The target is a DNA-binding protein from Enterobacterales: MKKIPSIVDISSDDEPLVSTNSLAKRLSCKPQTIRKWICQDRLPEGLPRPKTRNGRHHWRKCDIDDYIKKFFSTDRDEL

Starting antibody Fv, with heavy (HC) and light (LC) chains each numbered sequentially: VH: QVQLQESGAELVRPGASVKLSCKASGYTFTDFYMNWVKQRPGQGLEWIGNIDPEDGEINYNQKFKDKATLTVDKSSNTAYIQLSSPTSEDSAVYYCTRIILPRPYWGQGTTLTVSA VL: DIQLTQSPALMSASPGEKVTMTCSASSSVEPDYWYQQKPRSSPKPWIYLASILASGVPARFSGSGSGTSYSLTISSMEAEDAATYYCQQSDDGRLTFGGGTKLELK

Predicted starting complex, target first:
């Protein structure tokens, strides 16, 4: 049974997390693209840096959802 | 700012190969798939395929695998679609689009007319 | 490949009517988008991730659904809402569009 607190979060262990593979699907890119961004320290502006646990990158789902909302609120191409 | 600028309208004779272009700016071209979408007058959107500009990997819609050839030029941030042996069925608007959450970006579309 | 079936293909509504259209997927995938398209225009992003309205989209629009079933709802039809609506999903970078729902003003 895994009861390890998230190293990136004061929240409970139940906090929904987004993996590299899941983020890649949401961004319509390869997981390798996201790994390249992390490795080269060039994540898209506003996309939070991941935390690492057991050699795997992850994000809080709420942070990804907030990134998406912020991106749309700053869209000047709409009109 | 992300922009996808497509080439101008084309009028070609049946069988005369045609190559349409889509120049990308405002982002790292090699980070994202570039997609091509076809729309005939009064018809729906059809995904033709996409290409990964990083390594040239292509995914085709099976319907278009013998019609379309996707390529990129990384040095000019430009994606291309070449249509072999065009017929009147290929007369359509062709869009390039980069899909990224949270926002897809679409080119303005290139109208291709194939007339005898 | 994913197949998206939109229903109905064609519908009409009078001003003030509630409108609901659906998109059914052959399998559960993410993400889920809706586009609005008017004649002689490129598709415009309308709803992202099943429920997030794109910038400038009127609050009378809403989206819902998950898994294989998604809907777009207009709480009160207005004349400017007459358009064709497409759902779209992607899986491993491959795109699938629904056949479209054409909404006409009655």
């Amino acid at each position: 049974m895994k009861k390890i607190p998230s190293i990136v979060d004061i929240s409970s262990d139940d906090e929904p997390l987004v993996s590299t593979n899941s983020l890649a699907k949401r961004l319509s890119c390869k997981p390798q693209t996201i790994r390249k961004w992390i490795c080269q320290d060039r994540l898209p502006e506003g996309l939070p840096r991941p935390k690492t646990r057991n050699g795997r990158h992850h994000w809080r789902k709420c942070d990804i959802d907030d990134y998406i909302k912020k991106f749309f609120s700053t869209d000047r191409d709409e009109l | 700012q992300v922009q996808l600028q497509e080439s101008g309208a084309e009028l070609v004779r049946p069988g005369a190969s045609v190559k349409l272009s889509c120049k990308a700016s405002g982002y790292t071209f090699t980070d994202f798939y570039m997609n091509w979408v076809k729309q005939r007058p009064g018809q729906g959107l059809e995904w033709i395929g996409n290409i990964d500009p990083e390594d040239g990997e292509i995914n085709y819609n099976q319907k278009f695998k013998d019609k379309a050839t996707l390529t990129v030029d990384k040095s000019s941030n430009t994606a291309y679609i070449q249509l072999s042996s065009p017929t009147s069925e290929d007369s359509a608007v062709y869009y390039c689009t980069r899909i990224i959450l949270p926002r897809p970006y679409w080119g303005q579309g290139t109208t291709l007319t194939v007339s005898a | 490949d994913i197949q998206l079936t939109q229903s109905p293909a064609l519908m009409s509504a009078s001003p003030g009517e509630k409108v609901t259209m659906t998109c059914s997927a052959s399998s559960s995938v993410e993400p889920d988008y809706w586009y609005q398209q008017k004649p002689r225009s490129s598709p415009k992003p309308w709803i992202y991730l099943a429920s997030i309205l794109a910038s400038g989209v009127p609050a009378r629009f809403s989206g819902s659904g998950s898994g294989t079933s998604y809907s777009l709802t207009i709480s009160s039809m207005e004349a400017e809402d007459a358009a064709t609506y497409y759902c779209q999903q992607s899986d491993d970078g491959r795109l699938t569009f629904g056949g479209g729902t054409k909404l006409e003003l009655k």

All structures and binding changes here come from a model's assessment of each variant, not from measurement.

Problem: My budget covers only variants predicted to improve binding. Does HC L101V qualify?

Solution: It qualifies; predicted binding goes up. In CDR-H3, HC Leu101 lies against the target's Arg26, whereas valine also meets Leu27 and Ile68. The compact side chain seems to suit this hydrophobic patch in the present loop, although HC Arg103 loses its salt bridge to target Asp75. This design becomes the parent.

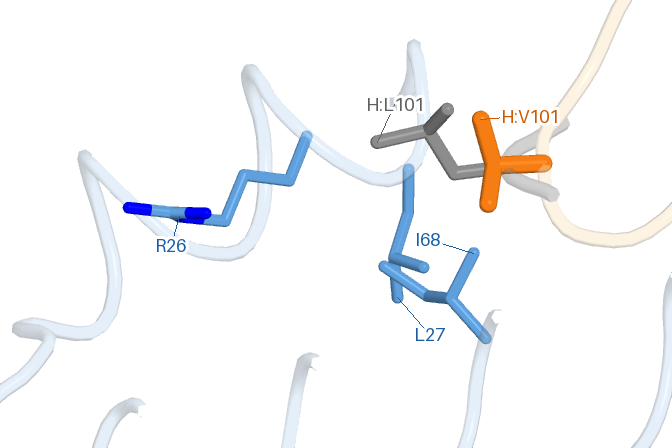
HC L101V (old side chain gray, new orange) with target Arg26, Leu27 and Ile68 (blue). Each close-up shows one of several predicted models, with close polar atoms joined by dashes; a bond that most other predictions lack is treated as absent in the text.

Problem: What does HC D31I do to binding?

Solution: It impairs predicted binding, so the parent stays. HC Asp31, in CDR-H1, forms salt bridges with the target's Lys36 and Arg42 and hydrogen bonds with Thr33 and Trp37. Isoleucine keeps only the packing against Trp37, and the pose shifts. This basic patch probably needs a negative partner.

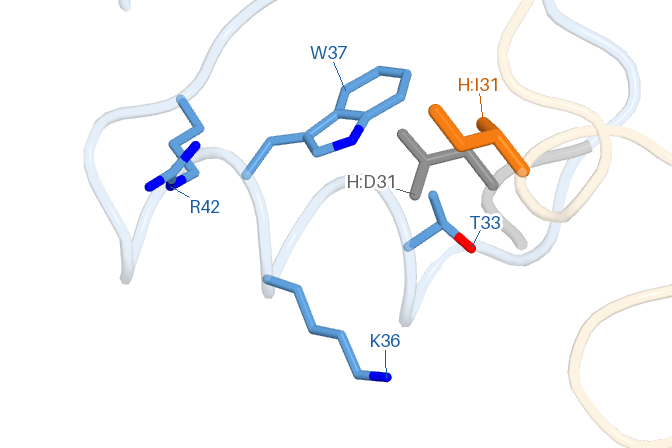
HC D31I with target Thr33, Lys36, Trp37 and Arg42.

Problem: Is HC G26I with LC A54L harmful or helpful to the complex?

Solution: Harmful, the model predicts. HC position 26, in CDR-H1, makes no lasting target contact either way. In CDR-L2, LC Leu54 rests on target Phe72 as alanine did, but LC Pro45 loses that ring. Crowding is plausible, as is strain from replacing glycine. Neither mutation is kept.

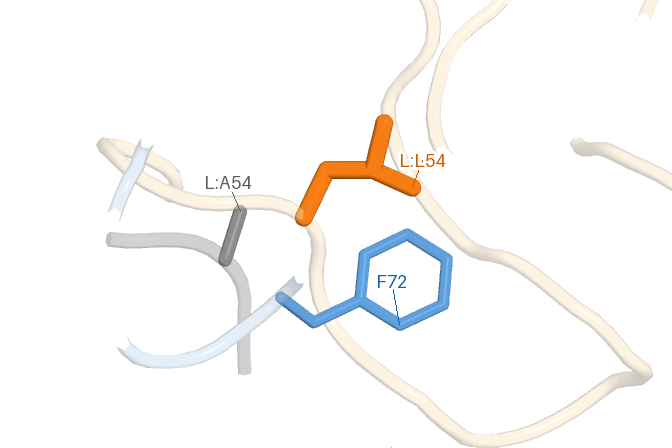
LC A54L with target Phe72.

Problem: Say we engineer in LC A54T. Gain, loss, or no real change?

Solution: A predicted loss. Threonine only grazes target Phe72, LC Pro45 again loses that ring, and LC Ile52 leaves target Lys69. A branched, polar side chain apparently fits this aromatic surface less well than alanine, which stays.

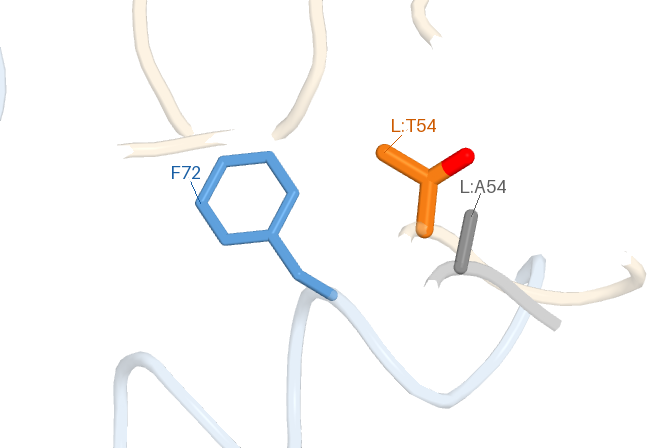
LC A54T with target Phe72.

Problem: I can only afford predicted improvements. Does HC T30L with LC A54M qualify?

Solution: It doesn't; computed binding goes down. In CDR-H1, HC Leu30 gives up threonine's faint contact with target Lys36. LC Met54 still lies on target Phe72, but CDR-H3 loses hydrogen bonds to target Thr74 and Asp77. Bulk at LC position 54 is again a suspect, though not isolated here.

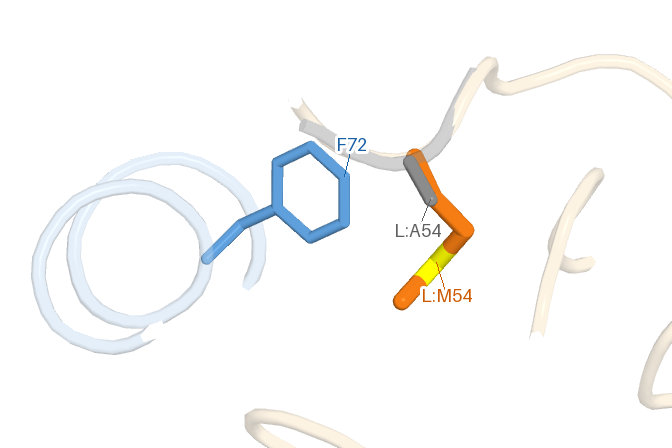
LC A54M with target Phe72, the old binder overlaid on the new pose.

Problem: What do HC P102G and HC R103Y together do to binding?

Solution: They enhance predicted binding. In CDR-H3, HC Pro102 contacts the target's Tyr67, Ile68, Phe71 and Leu79; glycine instead forms a backbone-to-backbone hydrogen bond with target Leu27. HC Tyr103 trades arginine's hydrogen bond to the target's Thr74 backbone for packing against Phe71, Phe72 and Arg76. The pose shifts, perhaps because a more flexible loop lets tyrosine join the aromatic patch. Neither mutation can be credited alone, and both enter the parent.

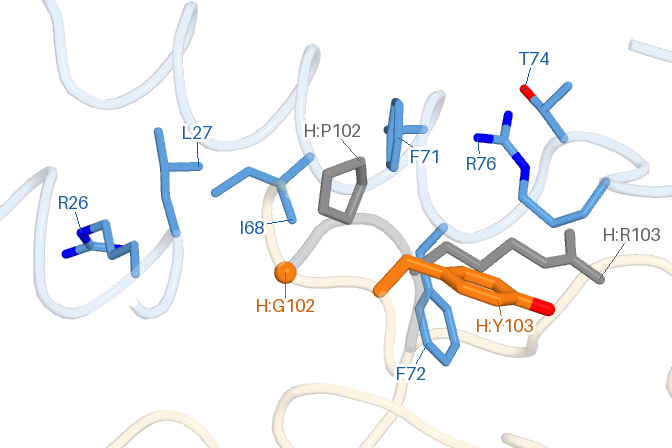
HC P102G and R103Y with target residues including Leu27, Phe71, Phe72 and Arg76.

Problem: Is HC D52N with HC I99M harmful or helpful?

Solution: Harmful in the model, so both are dropped. HC Asp52, in CDR-H2, pairs with target Lys30; neutral asparagine lets go, and HC Asp55 loses its bridge to that lysine too. In CDR-H3, HC Met99 touches target Ser28 as isoleucine did, making the missing charge the likelier cause.

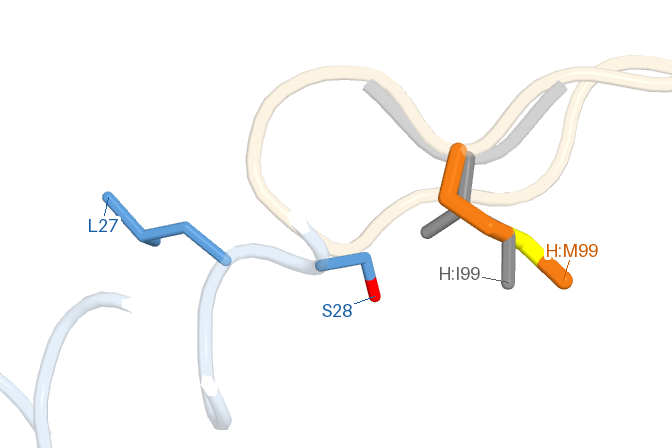
HC I99M with target Leu27 and Ser28.

Problem: Say we introduce HC F32N and HC I100T. Gain, loss, or no real change?

Solution: A large predicted loss. In the parent, HC Phe32 of CDR-H1 sits against the target's Cys29 and Trp37, while HC Ile100 of CDR-H3 brushes target Phe71. The variant cannot be placed reliably, so its contacts are unknown. Making both hydrophobic residues polar may undermine packing or loop shape.

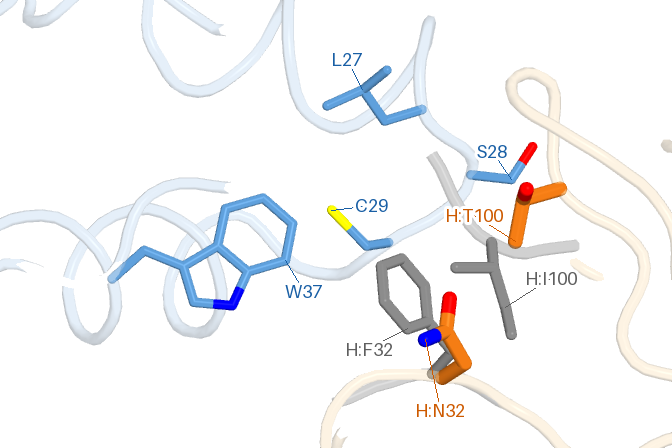
HC F32N and I100T with target Leu27, Ser28, Cys29 and Trp37.

Problem: Does HC D31H with LC P31A earn a place in a budget reserved for improvements?

Solution: It doesn't; predicted binding falls steeply. HC His31 abandons aspartate's salt bridges and hydrogen bonds and settles against target Pro44 in a shifted pose. In CDR-L1, LC Pro31 only skims the target's Lys25 and Ser28, and alanine still skims Lys25. Losing the aspartate probably matters more.

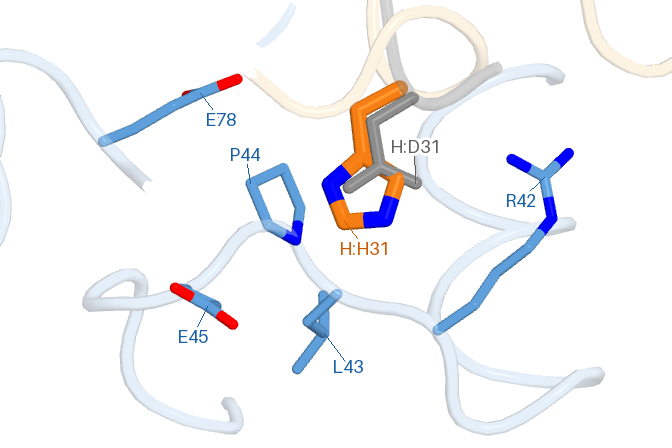
HC D31H with target Arg42, Pro44 and nearby residues, the old binder overlaid on the new pose.

Problem: What do HC E54D and HC V101L do to binding?

Solution: They impair modelled binding and are dropped. The shorter HC Asp54, in CDR-H2, keeps the salt bridge to target Lys36. HC Leu101 retains the target's Phe71 but exchanges Pro44 and Tyr67 for Leu27. The pose moves, and HC Tyr105 loses target Arg76. Either change in length could be responsible.

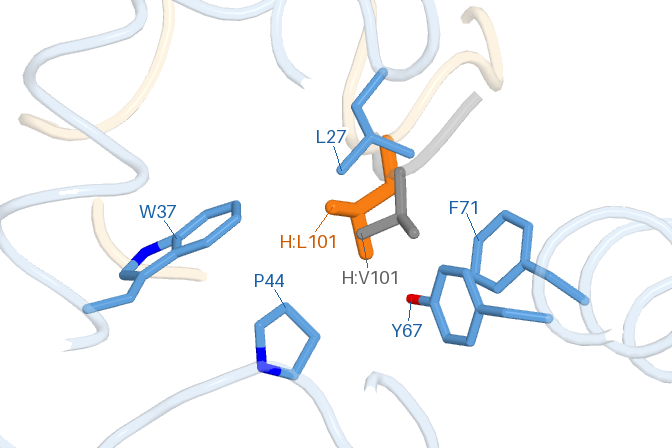
HC V101L with target Leu27, Trp37, Pro44, Tyr67 and Phe71.

Problem: Is HC E54K with LC S55H harmful or helpful?

Solution: Very harmful, by prediction. HC Lys54 replaces the salt bridge to the target's Lys36 with a hydrogen bond to Thr33. LC Ser55, in CDR-L2, nestles against the target's Ser73, Thr74 and Asp75, bonding to the Asp75 backbone, whereas histidine hardly engages that loop. Charge repulsion and bulk may both contribute, and the parent stands.

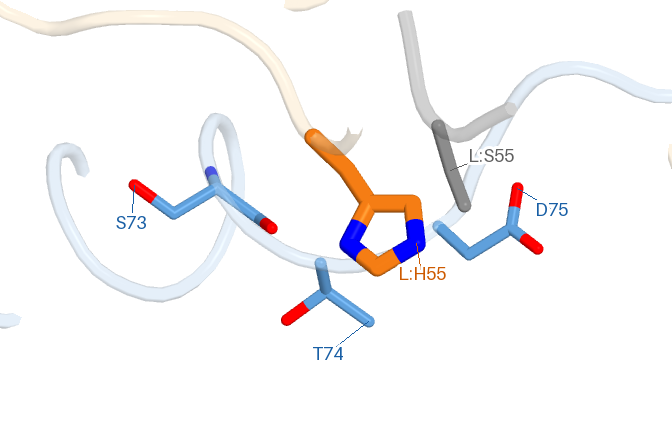
LC S55H with target Ser73, Thr74 and Asp75.

Problem: Say we make HC T30I. Gain, loss, or no real change?

Solution: No real change is predicted. HC Thr30 has only a glancing contact with target Lys36, and isoleucine has no persistent one, so little seems at stake. The parent keeps threonine.

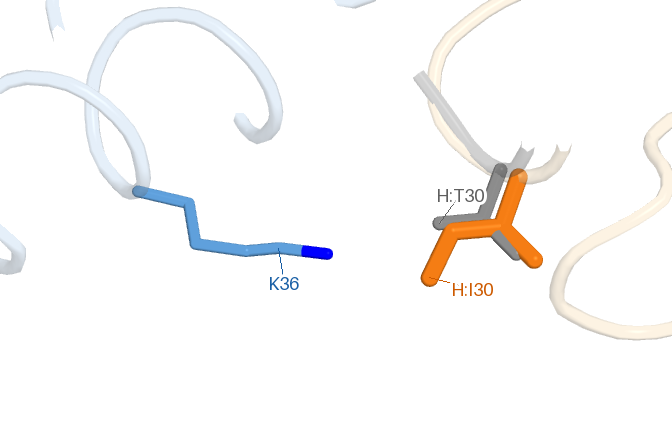
HC T30I with target Lys36.

Problem: Only expected improvements get funded. Does HC Y105F with LC S55T qualify?

Solution: It doesn't; predicted binding drops. In CDR-H3, HC Phe105 still lies against target Arg76 but lacks tyrosine's hydrogen bond to it. LC Thr55 bonds to the target's backbone at Ser73 and Thr74 instead of Asp75, without serine's close packing. Either disturbance might explain the drop.

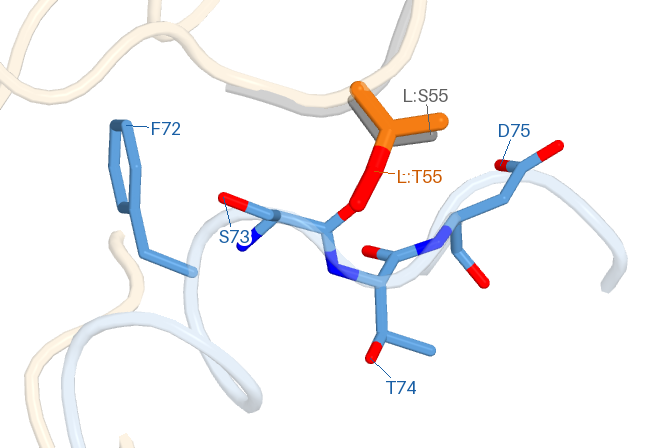
LC S55T with target Phe72, Ser73, Thr74 and Asp75.

Problem: What does HC D31G do to binding?

Solution: It severely impairs predicted binding, and no dependable pose emerges. Glycine removes the side chain that engages the target's Lys36, Trp37 and Arg42, and may also loosen CDR-H1. This lone mutation supports HC Asp31 as an anchor, and it stays.

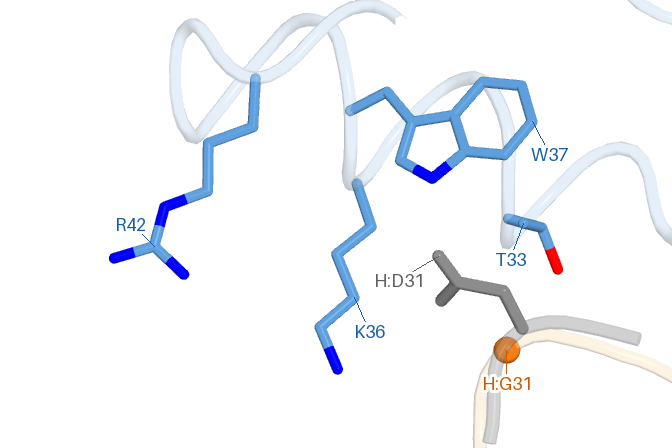
HC D31G with target Thr33, Lys36, Trp37 and Arg42.

Problem: Is HC F29S with LC L53E harmful or helpful?

Solution: Helpful, the model predicts, and both join the parent. In CDR-H1, HC Phe29 has no stable target contact, and serine just brushes target Arg42. In CDR-L2, LC Glu53 keeps leucine's backbone hydrogen bond to target Ser73. Elsewhere, the LC gains packing with target Arg26 and Ile68, while HC Glu54 and Asp55 lose salt bridges. These contacts do not clearly explain the gain.

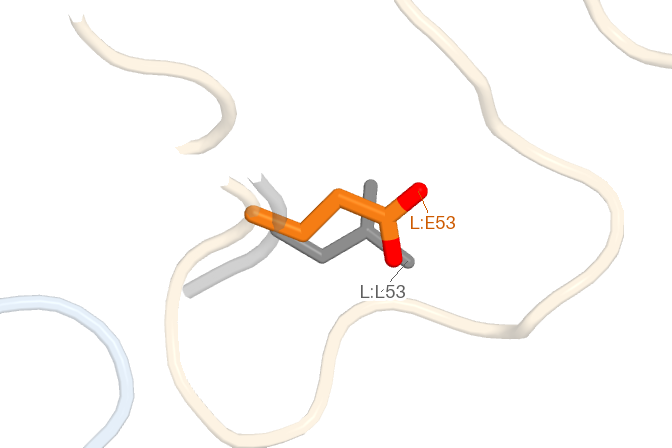
LC L53E, with no target residue near enough to draw.

Problem: Say we combine HC T30I and HC V101L. Gain, loss, or no real change?

Solution: A predicted gain, and both are kept. HC position 30 has no lasting target contact before or after. HC Leu101 keeps valine's contacts with the target's Leu27, Pro44 and Phe71 and reaches Trp37 instead of Tyr67. HC Glu54 and Asp55 regain their salt bridges. T30I alone is neutral in an earlier parent, which points tentatively to leucine, but leucine's poorer showings earlier suggest that its fit depends on its surroundings.

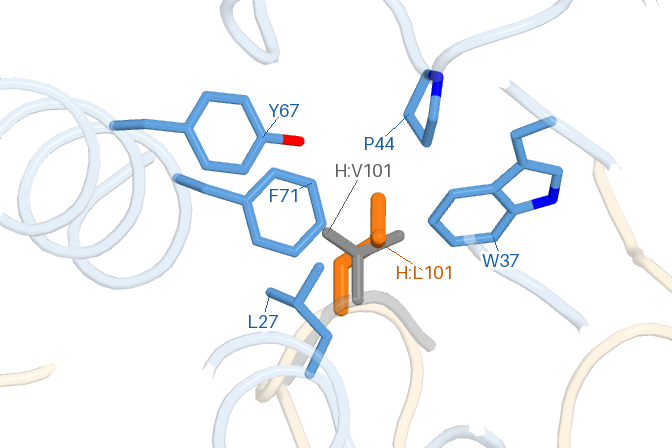
HC V101L with target Leu27, Trp37, Pro44, Tyr67 and Phe71.

This last design is the best overall, with a confidently modelled interface and far better predicted binding than the start. It carries HC F29S, T30I, P102G and R103Y and LC L53E, with HC Leu101 restored: VH: QVQLQESGAELVRPGASVKLSCKASGYTSIDFYMNWVKQRPGQGLEWIGNIDPEDGEINYNQKFKDKATLTVDKSSNTAYIQLSSPTSEDSAVYYCTRIILGYPYWGQGTTLTVSA VL: DIQLTQSPALMSASPGEKVTMTCSASSSVEPDYWYQQKPRSSPKPWIYLASIEASGVPARFSGSGSGTSYSLTISSMEAEDAATYYCQQSDDGRLTFGGGTKLELK

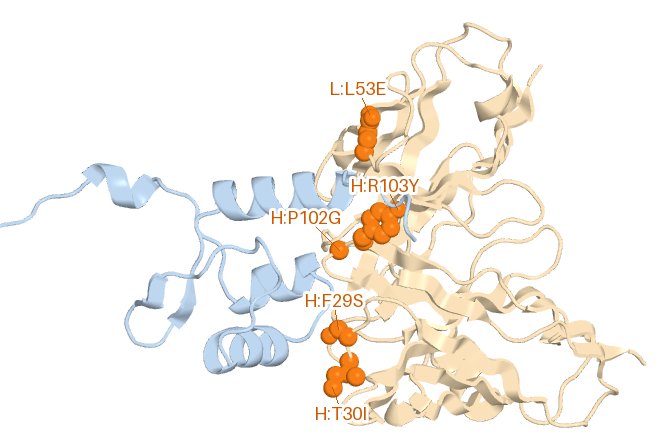
The final complex, with the target pale blue, the binder pale orange and side chains that differ from the start as orange spheres.

The predictions favor acidic side chains facing the target's basic residues: HC Asp31 at Arg42, HC Glu54 at Lys36, and HC Asp52, Asp55 and Glu57 around Lys30. They also favor hydrophobic cover, with HC Phe32 on target Trp37 and an aliphatic residue at HC position 101, sized to suit the loop. HC Gly102 and Tyr103 are favored as a pair, with the tyrosine against target Phe71 and Phe72, while HC Tyr105 meets target Arg76.

Small side chains fare best beside target Phe72 and the loop after it, where LC Ala54 and Ser55 sit. The predictions argue most directly against replacing HC Asp31 or enlarging LC Ala54. On the less certain evidence of paired mutations, they also disfavor neutralizing or reversing the CDR-H2 charges and making HC Phe32 and Ile100 polar.